# Shaping a minibinder against a PIN domain

The binder covers a mostly helical surface of a PIN domain-containing protein from the Terrabacteria group, where aromatic and other nonpolar side chains lie alongside polar and charged ones. Every structure here is predicted, and every verdict on binding is computed from those structures rather than measured.

Target: MTVAENAIVVDKNIWLDFYLHERPLHEEATRLIRVAEKYNANLGTPADAVNEVFYTIGKFLKQQVCENGGTVDECTARAINNFAWGCVDHMTDLAISVPMDDRTAWLARHYRDITSDYEDASVLACCELSKANYLVTHDKRLAAQANIATKTATEMADLITRAHGD

Starting binder, 80 residues: MSESDEEFNKLIRRALDFYVRFEEGELDDDEFEEIAEELLEEIDELMEKSGENDHGFLKVLKDFVKYFIKEYKKRKKEKQ

Structure prediction before any mutation:
Amino acid sequence: MTVAENAIVVDKNIWLDFYLHERPLHEEATRLIRVAEKYNANLGTPADAVNEVFYTIGKFLKQQVCENGGTVDECTARAINNFAWGCVDHMTDLAISVPMDDRTAWLARHYRDITSDYEDASVLACCELSKANYLVTHDKRLAAQANIATKTATEMADLITRAHGD
Amino acid sequence: MSESDEEFNKLIRRALDFYVRFEEGELDDDEFEEIAEELLEEIDELMEKSGENDHGFLKVLKDFVKYFIKEYKKRKKEKQ
């Protein structure tokens, strides 16, 4: 059994855990991304996760500058912007962005019986449209309601590793 | 905050400061090369401690520094 298909959708919080090393689940997310890259797992992510990474990394870097007594002048803003774009480039090299279009919105309405949260419904719609085998999330409510197999970052990393004989 | 977190934050801040000082014309060629080499060495050391050489946020940081070095060399050649 291989998990190297377009079959593993990673939610935005896993990417944030990966890029923001102070988040409690940083090490777990990092292990997943490392293992997926090592074994060429086919990762997907909802398109809005890419946007969230860009703006959240930018906000984090501005905070770091300000906490050290600096100011975000024009030159610093360009540095931060370039770094945030670097994260987007890295993320989209690793994962296929699943479009958030009219099909996603239409299908999300059908998930109202499972969840009252539109964002959760749209994630489930993305999983269906990409034909994902797994959704990687630490959101326990989403995991309990999902009609797809869900895994934590650690569980998914273990599964990928076992599938490749390690 | 873990020791790794603090080292990571310091390295980010130094990389951003390096970019700013270059753009403001505060570095001569010797200073630029020294700081760039020092940053790349520190990034490599932290990657080795984390058990990752080419993955994760540290790879993005390393690529950021390398891109800036490339821009510096390009601008230097254009002034000649």

Each variant is made from the incumbent, the best design so far, and compared with it. Its swaps carry forward only if it becomes the new incumbent.

## The F83 patch and the binder's loop

Binder Y19 packs on target C75, R78 and A79 and hydrogen-bonds to N82, while binder F64 rests on target A79 and F83. What does Y19W/F64E do?

Result: Predicted affinity is lower, and the variant has no reliable pose. Glutamate may put a charge against a nonpolar patch, or tryptophan may be too bulky.

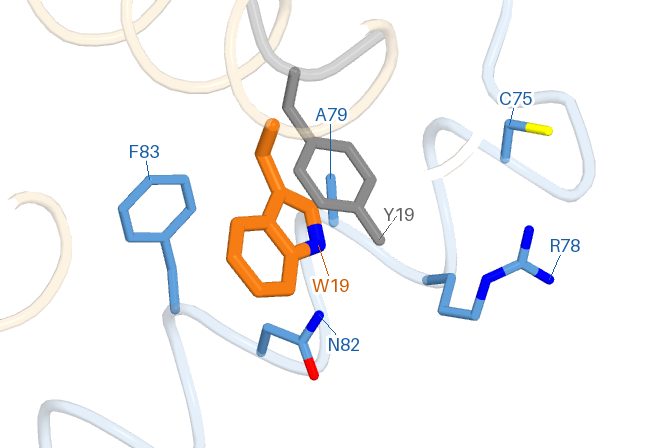
Y19W near target C75, R78, A79 and N82, with the old side chain gray, the new one orange and target residues blue. Dashes in these pictures mark polar contacts in a single prediction; some don't hold up in repeat predictions, and the text doesn't count them.

Binder N53, in the loop before helix 3, makes no consistent target contact, and binder H55 packs on target R34. How does N53F/H55Y fare?

Result: Higher predicted affinity makes this the incumbent. Binder F53 packs on target E27, and its backbone hydrogen-bonds to H26 and T30. Binder Y55 stays on R34, and binder D54 gains a hydrogen bond to target H26, though binder D5 now lies near the like charge of target E22. The loop seems better seated, but neither swap can be credited alone.

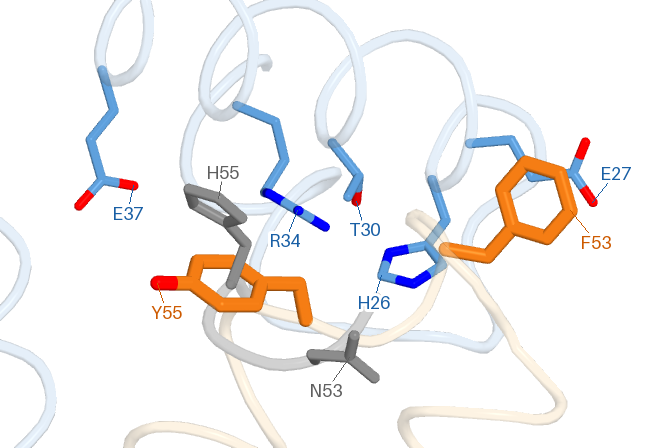
N53F/H55Y near target H26, E27, T30 and R34, with the old binder laid onto the new pose.

Binder F53 has those loop contacts, and binder V60 nestles among target F83, G86, C87 and H90. What follows from F53M/V60I?

Result: Predicted affinity is lower, with no trustworthy placement of the binder. Isoleucine's extra carbon may crowd its site, or methionine may be a poor substitute for a flat ring.

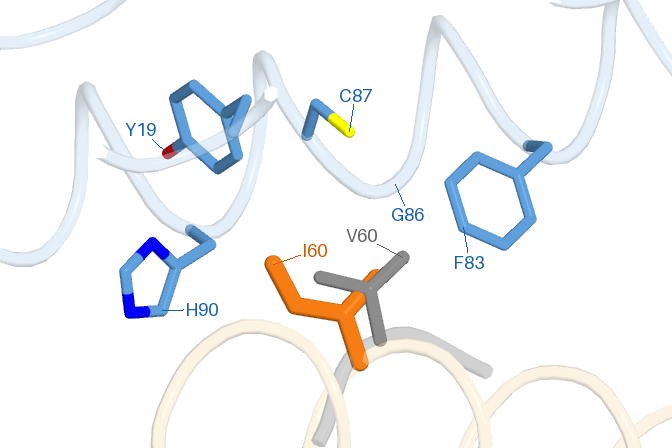
V60I beside target F83, G86, C87 and H90.

## The packing faces of helices 1 and 3

Binder V20 sits against target C75 and T76, whereas binder K59 only grazes target H90. What is the effect of V20I/K59L?

Result: Predicted affinity is much lower, and the pose is uncertain. Position 20 may lack room for a larger side chain, although replacing a peripheral lysine with greasy leucine could also matter.

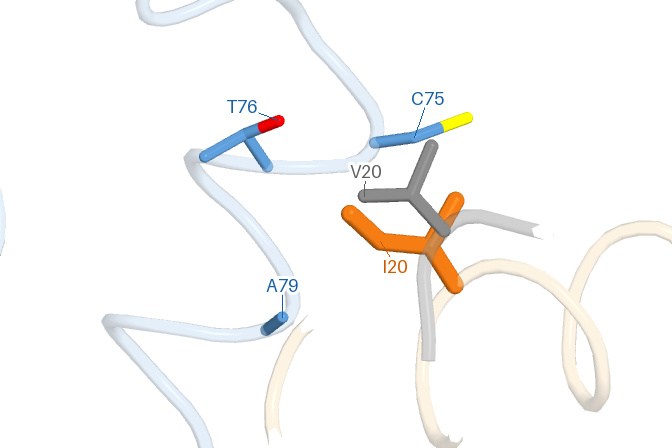
V20I beside target C75, T76 and A79.

With binder V20 on target C75 and T76, and binder Y55 on target R34, what happens in V20L/Y55R?

Result: No dependable pose emerges, and predicted affinity is far lower. Both enlargements of V20 fit the idea of a tight site, but neither is isolated. Here, arginine facing the target's arginine could also bring repulsion.

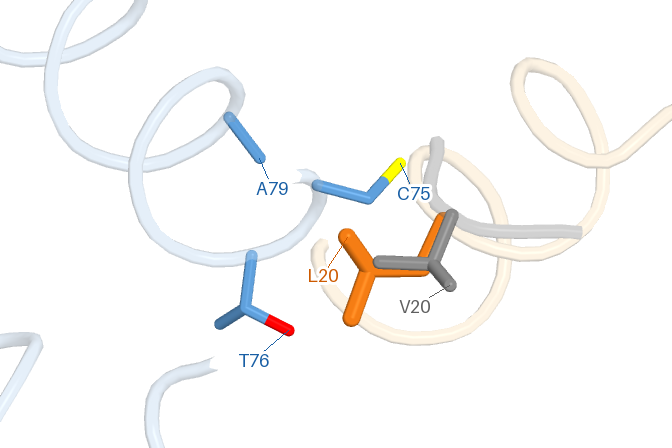
V20L near target C75, T76 and A79, with the variant laid onto the earlier design's pose.

Binder I12 packs on target F60, and binder F57 on target Y19, F60 and F83. How does I12Y/F57Y compare?

Result: Predicted affinity is sharply lower, without a convincing pose. Tyrosine is much larger than isoleucine, and at position 57 it adds a hydroxyl that may find no partner among the target's rings.

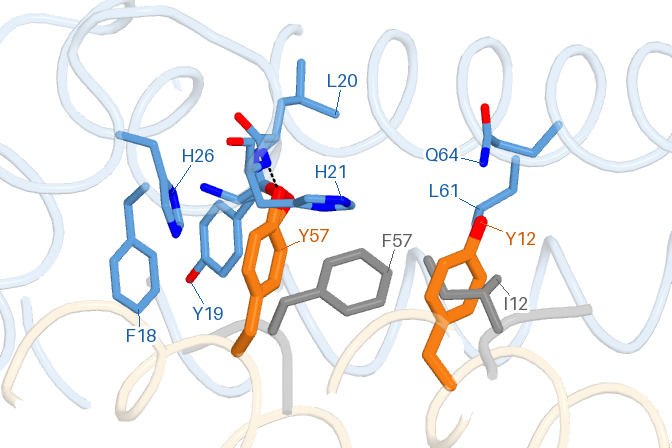
I12Y/F57Y near target F18, Y19, H21, L61 and Q64.

Binder L16 lies against target L61 and A79, while binder E52 brushes target T30, R31 and R34. What comes of shortening both with L16A/E52D?

Result: This variant has much lower predicted affinity and cannot be placed reliably. Alanine probably leaves a gap where leucine fills nonpolar space, though the aspartate may contribute.

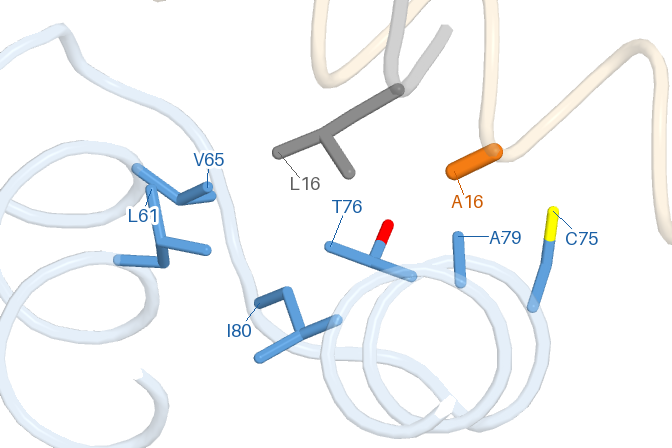
L16A near target L61, V65, A79 and I80.

Binder F57 meets target Y19, F60 and F83, and binder L61 also leans on F83. What does F57Y/L61E do?

Result: Predicted affinity is far lower, and the binder's position is in doubt. Both swaps add polar groups to a hydrophobic cluster, where shedding their water is likely to be costly. F57Y has now accompanied two large losses, each time with another plausible cause.

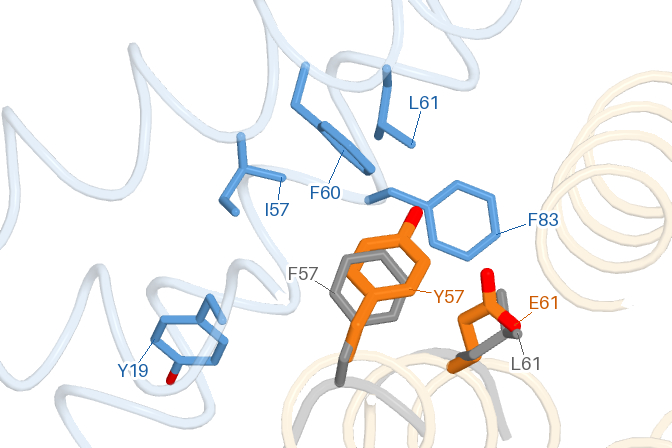
F57Y/L61E near target Y19, I57, F60, L61 and F83.

## The loop and the polar rim

Binder E52 has only glancing contact with target T30, R31 and R34, as does binder G56 with target F18, Y19 and H90. How does E52M/G56E fare?

Result: Predicted affinity comes out lower, with no secure pose. Glycine may allow a close approach that glutamate blocks, and methionine gives up a charge near the target's arginines.

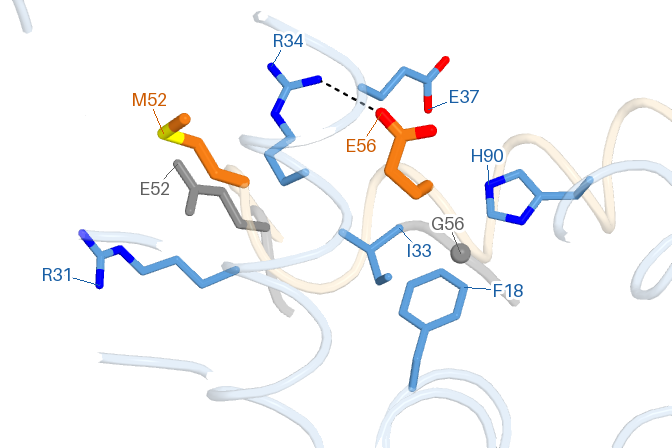
E52M/G56E near target F18, R31, R34 and H90.

Binder E24 lies near the like charge of target D73, and binder E52 skims target T30, R31 and R34. What follows when E24A/E52Q neutralizes both?

Result: Predicted affinity is much lower, and no pose is well supported. Removing a repulsion might be expected to help, and the light contacts of E52 do not explain so large a loss.

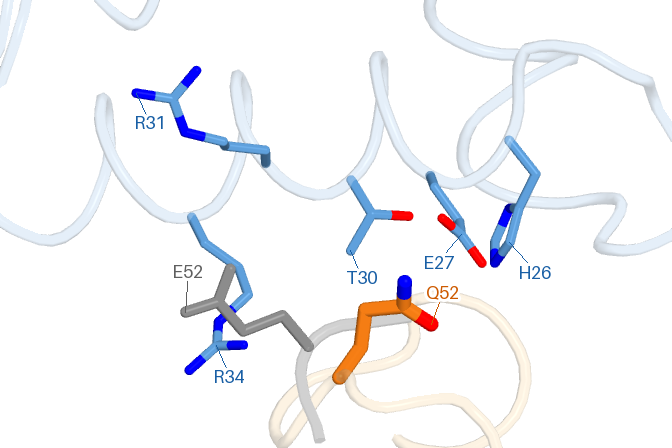
E52Q near target E27, T30, R31 and R34.

Binder R13 hydrogen-bonds to target Q64 and packs on Q64 and N68, while binder D54 hydrogen-bonds to target H26. What is the effect of R13Y/D54S?

Result: Predicted affinity is much higher, and this variant becomes the incumbent. Binder Y13 packs on N68, and binder S54 bonds to H26 through its backbone. Binder E52 gains a backbone hydrogen bond to H26 and packs on target T30, while binder F8 reaches target F60. The like-charge contact of binder D5 with target E22 disappears, as do hydrogen bonds from binder N9 to target H21 and E22. The gain may come from a broader resettling, which cannot be assigned to either swap.

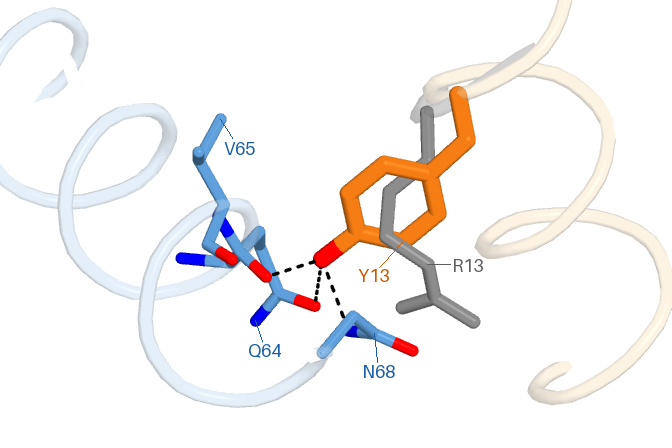
R13Y beside target Q64, V65 and N68.

## Along helix 1

Binder L16 packs on target A79. What does L16Q do by itself?

Result: Predicted affinity is far lower, and the pose becomes unreliable. Glutamine is similar in size to leucine but ends in a polar amide. Together with the earlier alanine variant, this suggests that the site needs nonpolar bulk.

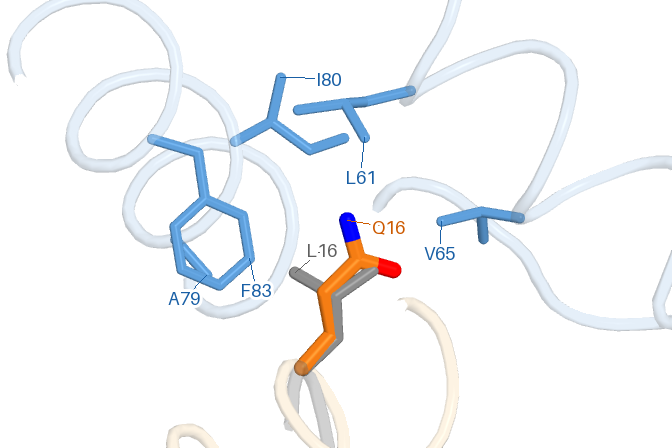
L16Q near target L61, V65, A79 and I80.

Binder D5 hydrogen-bonds to target H21. How does D5E, one carbon longer, compare?

Result: The single swap gives higher predicted affinity and joins the incumbent. Binder E5 packs on H21 in place of the hydrogen bond. Its longer chain may lie better against the ring, and glutamate generally suits a helix better than aspartate.

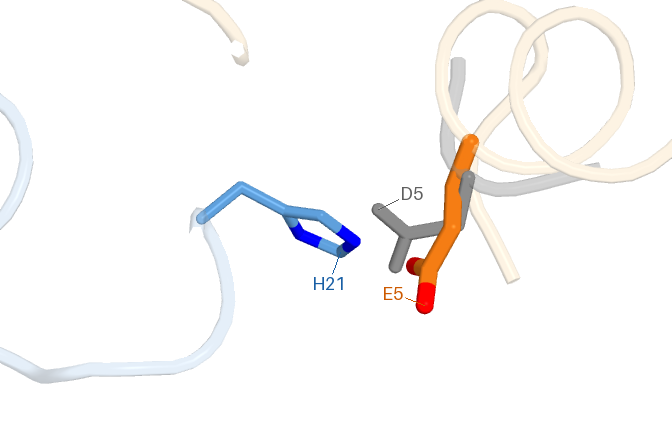
D5E beside target H21.

Binder N9 just reaches target Q64, and binder E24 just reaches target C75. What comes of N9Q/E24R?

Result: Predicted affinity is essentially unchanged, so the incumbent stays. Binder R24 forms a salt bridge with target D73 and packs on C75, while binder Q9 grazes target Q64 and N68. Binder V20 gains contact with target T76, but binder F64 loses target A79. These shifts may cancel, and a salt bridge at the rim may add little in competition with water.

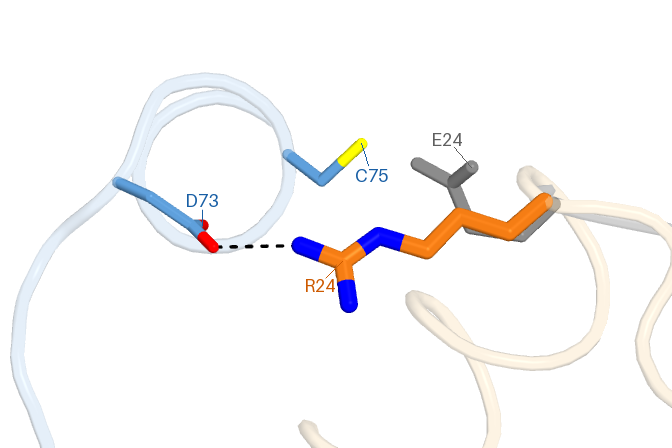
E24R beside target D73 and C75.

## The loop and the flank of helix 3

Binder F53 now packs on target H21, and binder K59 lightly touches target H90. What happens with F53M/K59R?

Result: Predicted affinity is much lower. Binder M53 still packs on H21, and binder R59 forms a salt bridge with target E37, so the contacts alone do not explain the drop. Both variants containing F53M lose ground, hinting that the ring matters, though neither isolates it.

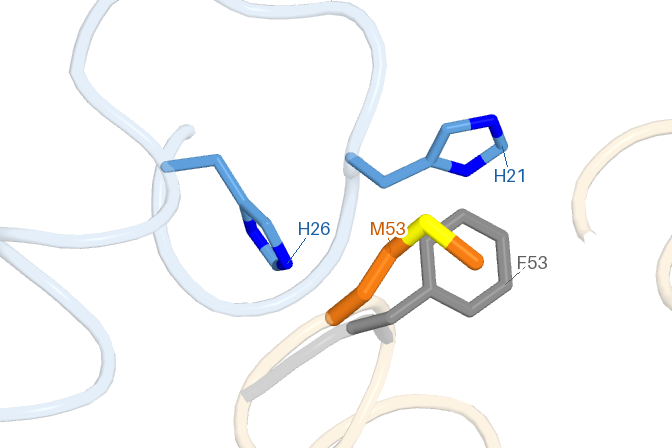
F53M near target H21 and H26.

Binder E52 has a backbone hydrogen bond to target H26, packs on T30 and forms a salt bridge with R34. Binder Y67 has no regular target contact. How does E52N/Y67N fare?

Result: With higher predicted affinity, this variant takes over as incumbent. Binder N52 keeps the H26 and T30 contacts, hydrogen-bonds to target E27 and R34, and packs on E27. An amide both donates and accepts hydrogen bonds, which may suit these oppositely charged neighbours. Yet glutamine appears in an earlier losing pair, on a different incumbent, so length or context may matter too. Binder N67 remains out of steady contact, but an indirect effect is possible.

Elsewhere, binder V20 gains target T76, and binder E24 lies near the like charge of target D73. Binder Y19 loses its hydrogen bond to target N82, and binder F64 loses contact with target A79.

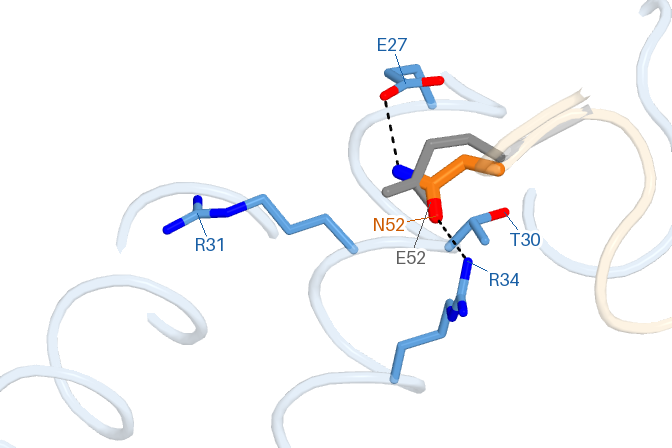
E52N near target E27, T30, R31 and R34.

## What this target wants

The best design carries D5E/R13Y/E52N/N53F/D54S/H55Y/Y67N. Its modelled interface is confident, and its predicted affinity is much higher than that of the starting binder.

Best design: MSESEEEFNKLIYRALDFYVRFEEGELDDDEFEEIAEELLEEIDELMEKSGNFSYGFLKVLKDFVKNFIKEYKKRKKEKQ

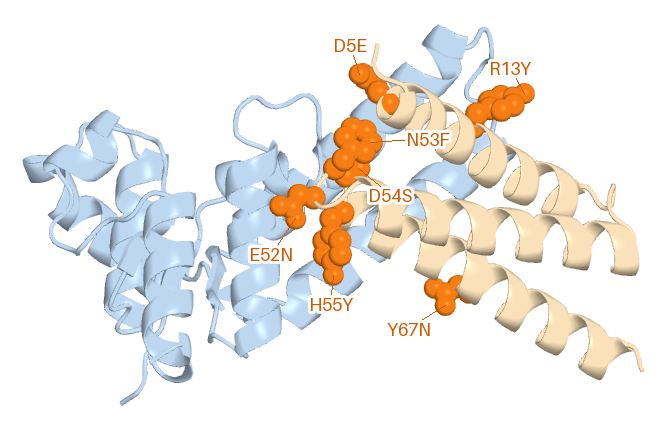
The whole final complex, with the target pale blue, the binder pale orange and side chains that differ from the start as orange spheres.

The predictions favor keeping the hydrophobic centre. Binder F57, V60, L61 and F64 surround target F83, binder I12 meets target F60, and binder L16, Y19 and V20 cover the stretch from target C75 to A79. The evidence is clearest for leucine at position 16, since the other central swaps come only in pairs.

At the edges, the predictions favor glutamate at binder position 5 and, less certainly, phenylalanine at 53, both against target H21. Binder N52 and S54 supply small polar side chains in a loop whose backbone bonds to target H26, and binder Y55 lays a ring against target F18, T30 and R34. Binder Y13 arrives with a large gain but has no steady contact in the final model.

The predictions argue against polar or charged groups in the centre, enlarging binder V20 or V60, and shrinking binder L16. They also warn against counting on an added salt bridge at the rim, since neither the one to target D73 nor the one to target E37 comes with higher predicted affinity.